Designing a minibinder for a Saganbacteria nucleotidyltransferase domain protein

The target was a polymerase beta nucleotidyltransferase domain-containing protein from Saganbacteria.

Target sequence: MSKKNGVKKRVLFYLNSIAKKIPIKQAVLFGSYAQGRPGKYSDIDLAIFSPKFSDRTHLKDIKFLWTEAAKIDSQIEPLPFSTSEMRNVDPRSFLGEILKNGKIIYKK

Starting binder sequence: SKQAIIAYFDYLYKELSKLLPDPKDRRALRRVIRMLKFITRKSLKPPAGIVKDHISFINMQLANPHTGYSEEAKKVLRKLAAIGEKLVKILQ

Predicted structure:
């Protein structure tokens, strides 16, 4: 199994585990793994969109995602975004770059 | 300002990574610092509150046995938290 396929399986396992606890609207793989050019120690960059995430609870949302990621693969670097942030995205923003160049790996 | 905090983390990464000869430890530090910058960018709090959130995230990382940080990485993360404690006193 290629390194890319093994990463996809671990990410999907992580997302299915998270989905048991909170609704996930969408998850986008980005960075080196989405571009197919990971180095030996590359992070697995993952944007996770949920109606349960908000700027008000941002630290709690980060702590939740990182605590769960460490149980499965500590190279998973999850970023929480609210589903409201998916509307009217500035294409030049960081989130705009993720949505333009990332790979949707989970959608509900 | 948020820009000043973010620029300071770039400086801290460069300086603290010099204490970490193992590339796995440097990557662990980089991971934490990238998240501290993300916390800064997304925060609605004044600067002291942002730095308190940094400390809280670092302490959560240090307390979690599943992260697998080496003792050298933990030492550097403790230094990073201590720098944050000092910053909170200045910013309050």
């Amino acid at each position: 199994m290629s390194k890319k396929n093994g990463v996809k399986k671990r990410v999907l396992f992580y997302l299915n585990s998270i989905a048991k606890k909170i609704p996930i609207k969408q998850a986008v793989l980005f960075g080196s793994y989405a571009q197919g050019r990971p180095g030996k120690y590359s992070d697995i960059d993952l944007a996770i969109f949920s109606p349960k995430f908000s700027d008000r609870t941002h630290l709690k949302d980060i702590k939740f995602l990182w605590t769960e990621a460490a149980k499965i693969d500590s190279q998973i670097e999850p970023l929480p975004f609210s589903t409201s942030e998916m509307r009217n995205v500035d294409p030049r923003s960081f989130l705009g770059e993720i949505l333009k160049n990332g790979k949707i790996i989970y959608k509900k | 300002s948020k820009q000043a905090i973010i620029a300071y983390f770039d400086y801290l990464y460069k300086e603290l990574s010099k204490l970490l000869p193992d590339p796995k430890d440097r990557r662990a530090l980089r991971r934490v610092i990238r998240m501290l910058k993300f916390i800064t960018r997304k925060s609605l709090k004044p600067p002291a509150g942002i730095v308190k959130d940094h400390i809280s995230f670092i302490n959560m990382q240090l307390a979690n046995p599943h992260t697998g940080y080496s003792e050298e990485a933990k030492k550097v993360l403790r230094k990073l938290a201590a720098i944050g404690e000092k910053l909170v006193k200045i910013l309050q």

All structures and binding changes described here were computed, and none was checked by experiment.

The first mutant changed binder Arg31 to Ser, Arg34 to Lys and Phe57 to His, and it ranked lower than the starting design. Lys34 kept the salt bridges to target Asp43, Asp45 and Glu77. Ser31 hydrogen-bonded to Glu77 but lost arginine's reach to the backbone of Ser74 and Ile76, while His57 only grazed target Ile62 and Trp66. Either loss could have mattered.

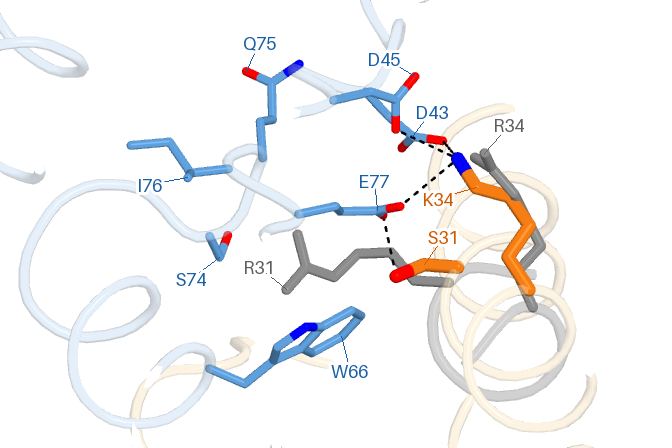
Arg31 to Ser and Arg34 to Lys near target Asp43, Asp45 and Glu77, with old side chains gray, new ones orange and target residues blue. Dashes in these pictures mark polar contacts in a single prediction; the text follows the consensus of the predictions, so the two can differ.

With Arg34 to Leu, Lys42 to Met and Phe57 to Tyr, predicted binding was greatly reduced. The mutant could not be placed reliably, so its contacts are unknown. Removing the charges that had paired with target Asp43, Asp45, Glu77, Asp55 and Glu85 was a plausible cause, though Tyr57 may have contributed.

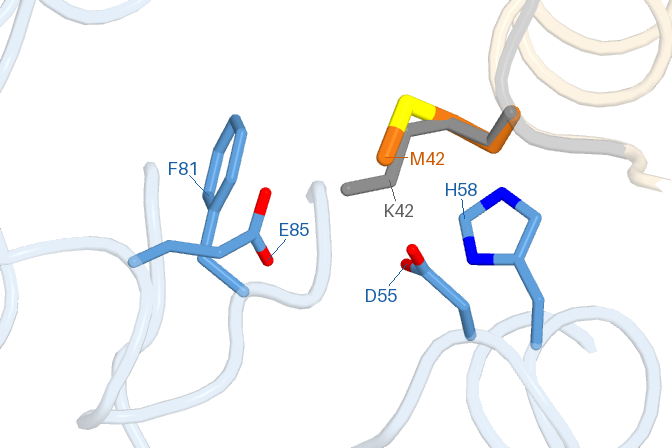
Lys42 to Met, overlaid on the earlier design's pose, near target Asp55, His58 and Glu85.

Met60 to Phe in helix 3, together with His66 to Tyr in the following loop, ranked higher and became the parent sequence. Phe60 kept methionine's contact with target Lys63 and also reached target Trp66, a natural partner for an aromatic ring. Tyr66 lay against target Ala70 and Lys71, as histidine had. Neither edit was tested alone.

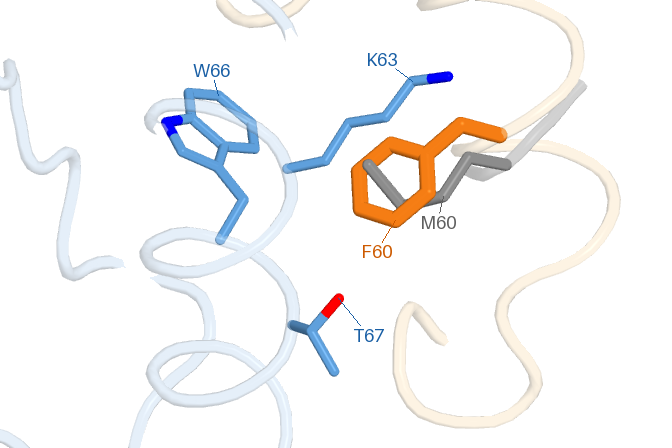
Met60 to Phe beside target Lys63, Trp66 and Thr67.

Met35 to Ala, in helix 2, improved predicted binding and was carried forward. Methionine had touched target Ile62, Trp66 and Leu79, whereas alanine touched only Trp66. Binder Ile39 and Phe57, however, now reached target Leu59, and Ile39 gained a backbone hydrogen bond with His58. The smaller side chain may have let the helices settle more snugly.

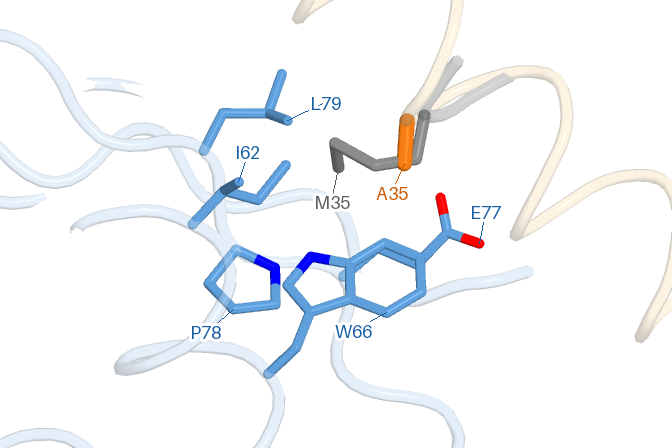
Met35 to Ala beside target Ile62, Trp66 and Leu79.

Changing Arg27 to Lys made the binder less likely to bind, by the model. Lysine stayed against target Tyr41, added a hydrogen bond to its backbone and touched Ser42, but lost the salt bridge to Asp43. That loss may have hurt in this parent sequence, and keeping the positive charge was not enough.

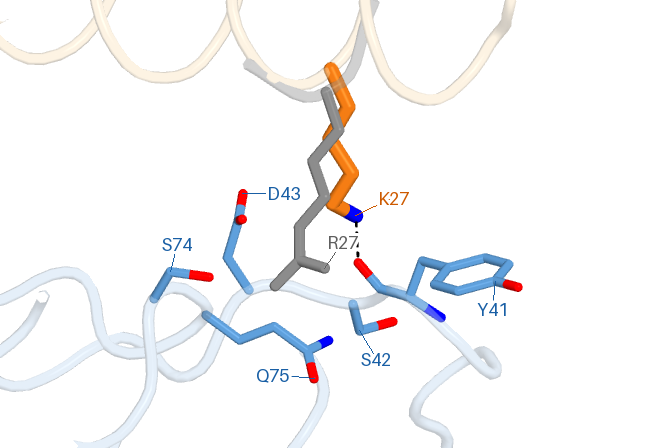
Arg27 to Lys near target Tyr41, Ser42 and Asp43.

The mutant pairing Phe38 to Trp with Arg41 to Phe, both in helix 2, ranked far worse. Trp38 retained target Leu79 and Phe81 but traded Ile62 and Pro80 for His58 and Phe94. Binder Phe41 lost arginine's contact with Phe94 and found no lasting partner. The larger ring at 38 may have fitted poorly, but its effect could not be separated from that of Phe41.

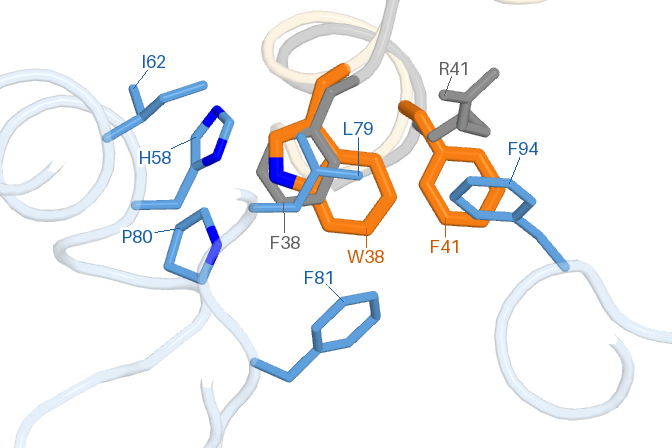
Phe38 to Trp and Arg41 to Phe near target Ile62, Leu79, Phe81 and Phe94.

Phe60 to Asn with Tyr66 to His left predicted binding essentially unchanged, and the parent sequence stayed. Asn60 touched target Lys63 but not Trp66, and His66 met the same target residues as tyrosine. Phe60 and Tyr66 therefore seemed dispensable in this background, despite their earlier joint gain.

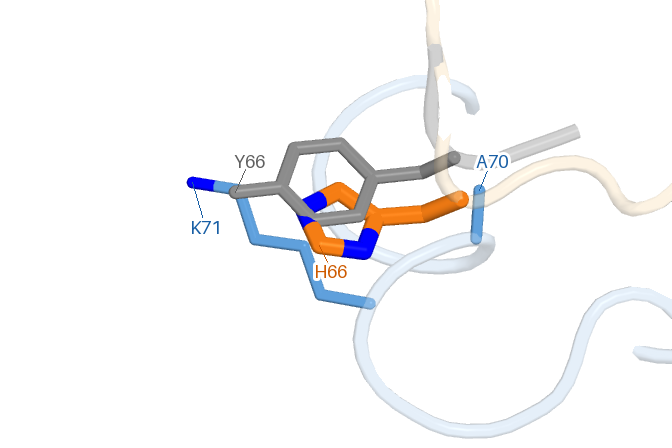
Tyr66 to His beside target Ala70 and Lys71.

Binder Ser43 to Leu, in the loop after helix 2, ranked lower. Leucine rested against target His58, which serine had only brushed, but binder Ile39 lost its hydrogen bond with His58 and its contact with Leu59. The added bulk probably disturbed the neighbouring fit.

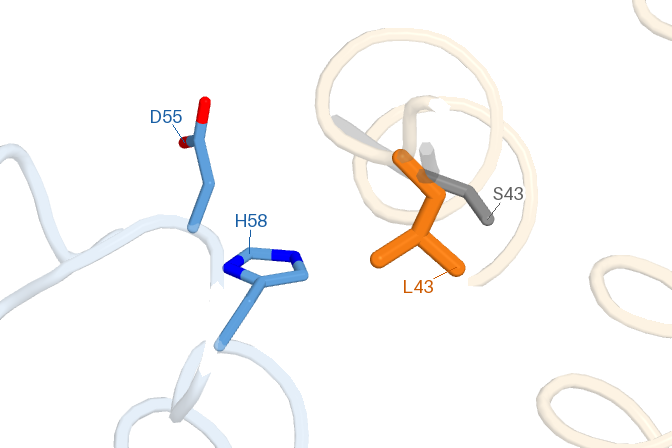
Ser43 to Leu near target Asp55 and His58.

Asp53 to Glu, Asn64 to Ser and Ala82 to Glu together ranked better, giving a new parent sequence. The longer Glu53, in helix 3, kept its contact with target Leu59 and added a hydrogen bond to His58. Neither Ser64 nor Glu82 engaged the target consistently. The salt bridge to target Asp43 also shifted from binder Arg27 to Arg31. Glu53 made the most direct new contact, but was not tested alone.

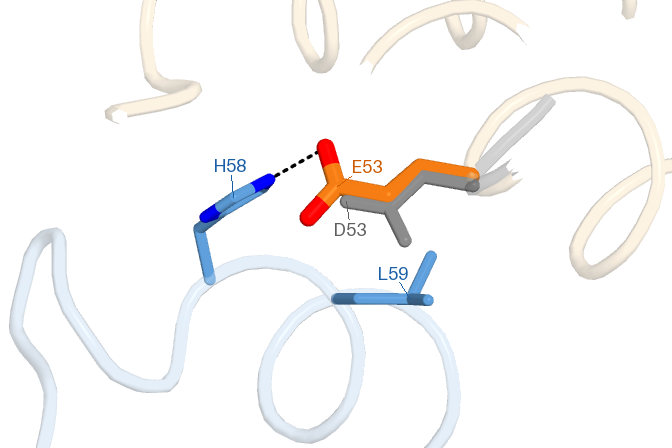
Asp53 to Glu beside target His58 and Leu59.

Arg27 to Trp ranked about level with the parent sequence and was not kept. Arginine by now touched only target Tyr41. Tryptophan hydrogen-bonded to that residue's backbone and to Asp43, and spread onto Ser74 and Gln75. Binder Arg31 meanwhile lost its salt bridge to Glu77, so gains and losses may have cancelled.

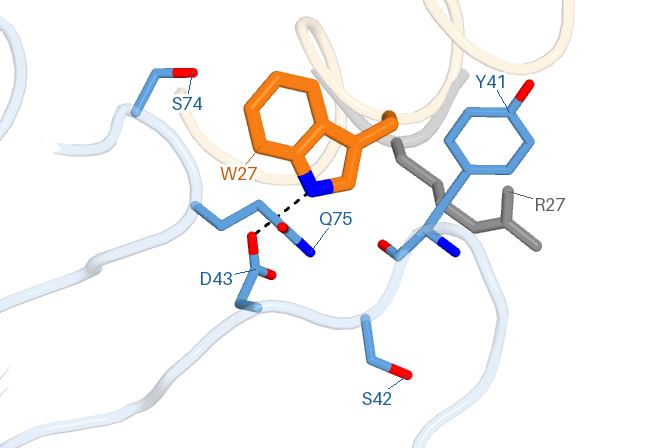
Arg27 to Trp near target Tyr41, Asp43, Ser74 and Gln75.

After Ser56 to Ala, in helix 3, predicted binding was much the same, and serine was retained. Alanine could not make serine's hydrogen bond to target Lys63 and only skimmed that residue and Leu59. The bond apparently contributed little.

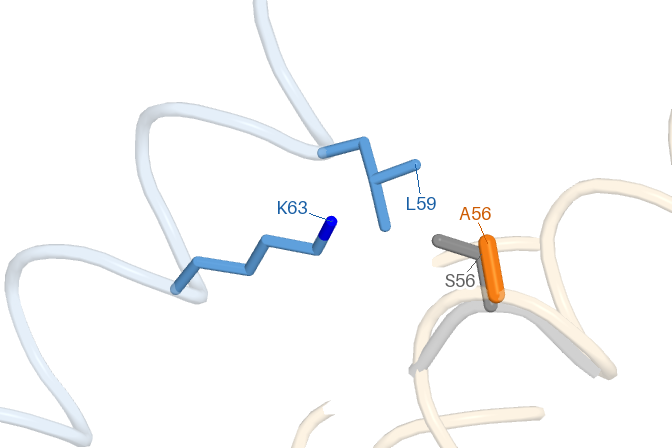
Ser56 to Ala near target Leu59 and Lys63.

Glu53 to Asp with Phe60 to His also ranked about the same, leaving the parent sequence in place. Asp53 lost the hydrogen bond to target His58, while His60 exchanged contact with target Trp66 for a hydrogen bond to Thr67. One may have offset the other, but the result weakened the case that Glu53 drove the earlier gain.

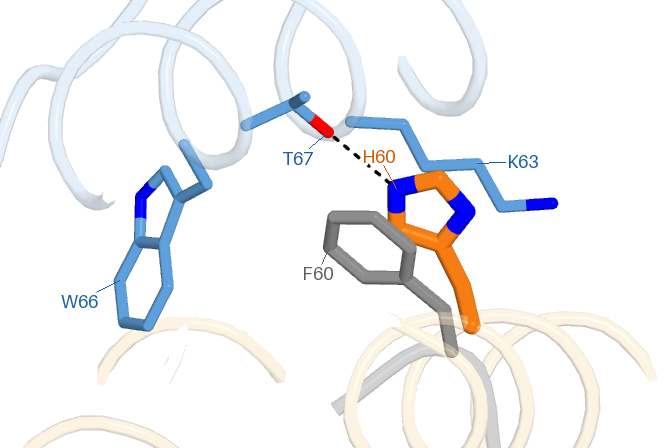
Phe60 to His beside target Lys63, Trp66 and Thr67.

A mutant carrying Lys24 to Val, Arg34 to Asn and Phe38 to Met was less likely to bind, by the model. Val24 no longer reached target Tyr41. Neutral Asn34 replaced the salt bridges to Asp43, Asp45 and Glu77 with a hydrogen bond to Glu77, and Met38 gave up Ile62 and Pro80 while gaining Phe94. Lost charge pairing was a reasonable explanation, though not an isolated one.

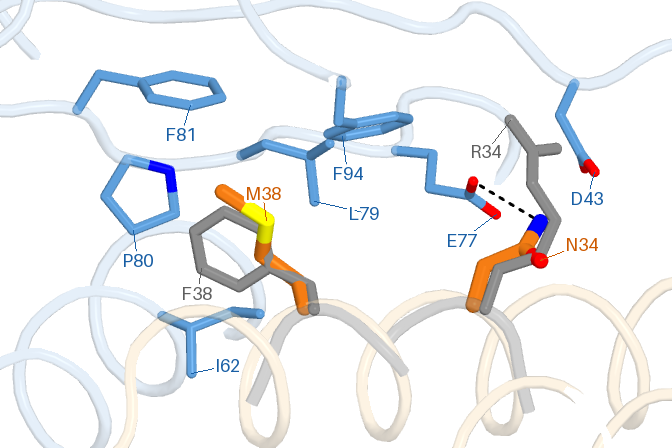
Phe38 to Met and Arg34 to Asn near target Asp43, Ile62, Glu77 and Phe81.

Predicted binding was reduced by Arg31 to Gln with Lys42 to His. Gln31 hydrogen-bonded to target Asp43 and the Ser74 backbone, and His42 to Glu85. However, the salt bridges from position 31 to Asp43 and Glu77, and from 42 to Asp55 and Glu85, were gone. Hydrogen bonds seemed an inadequate substitute when both charges were removed together.

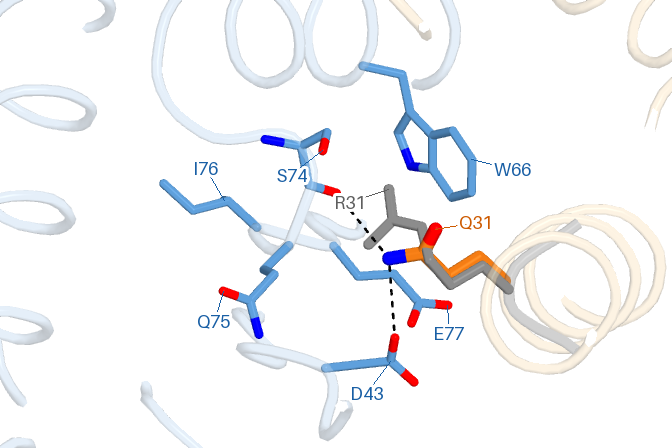
Arg31 to Gln near target Asp43, Ser74 and Glu77.

The combination of Arg31 to Ile, Phe57 to Leu and binder Tyr66 to Trp ranked far lower. Leu57 and the new tryptophan kept their predecessors' target partners. Ile31 lost all of arginine's polar bonds and set a hydrocarbon side chain against target Asp43 and Glu77. That mismatch was the likeliest cause, although the other edits could not be excluded.

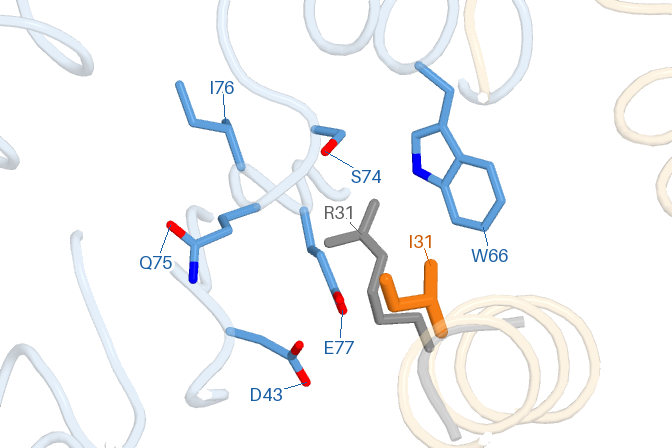
Arg31 to Ile near target Asp43, Trp66 and Glu77.

Arg27 to Tyr with Arg31 to His left predicted binding about unchanged and was not adopted. Tyr27 lay against target Tyr41, as arginine had. His31 hydrogen-bonded to both Asp43 and Glu77 and touched target Trp66, suggesting that a polar side chain engaging both carboxylates could stand in for arginine.

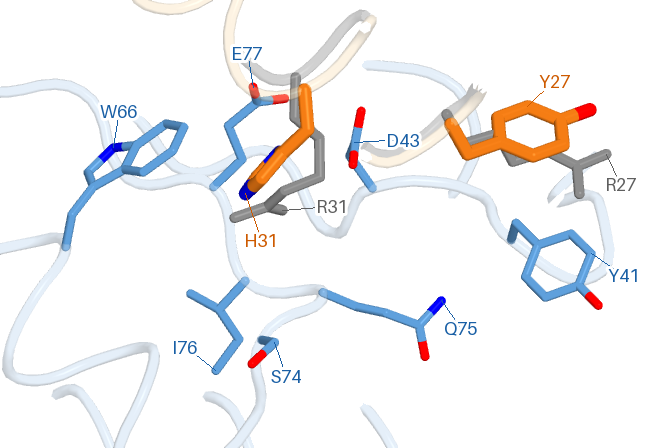
Arg31 to His and Arg27 to Tyr near target Tyr41, Asp43, Trp66 and Glu77.

The best design overall carried Met35 to Ala, Asp53 to Glu, Met60 to Phe, Asn64 to Ser, His66 to Tyr and Ala82 to Glu. It ranked far better than the start, and its interface was predicted with confidence.

Final binder sequence: SKQAIIAYFDYLYKELSKLLPDPKDRRALRRVIRALKFITRKSLKPPAGIVKEHISFINFQLASPYTGYSEEAKKVLRKLAEIGEKLVKILQ

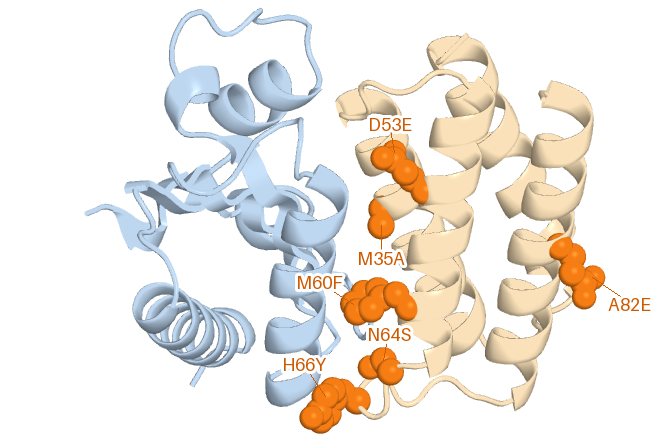
The final complex, with the target pale blue, the binder pale orange and side chains that differ from the start shown as orange spheres.

The predictions favored a binder whose helix 2 met the target's acidic residues with positive charge: Arg30, Arg31 and Arg34 toward Asp43, Asp45 and Glu77, and Lys42 toward Asp55 and Glu85. Histidine was tolerated at 31, but every mutant that removed the charge at 34 or 42 ranked lower, always alongside other edits.

For the target's hydrophobic surface, including Leu59, Ile62, Trp66, Leu79 and Phe81, they favored keeping binder Phe38, Ile39 and Phe57 around a small residue at 35. Ala35 was the only edit shown to help on its own. Binder positions 53, 56, 60 and 66 allowed some variation, and 27 accepted aromatic rings. The predictions argued against Lys at 27 and a bulky Leu at 43 and, less directly, against hydrophobic side chains facing the target's carboxylates or a change of ring size at 38.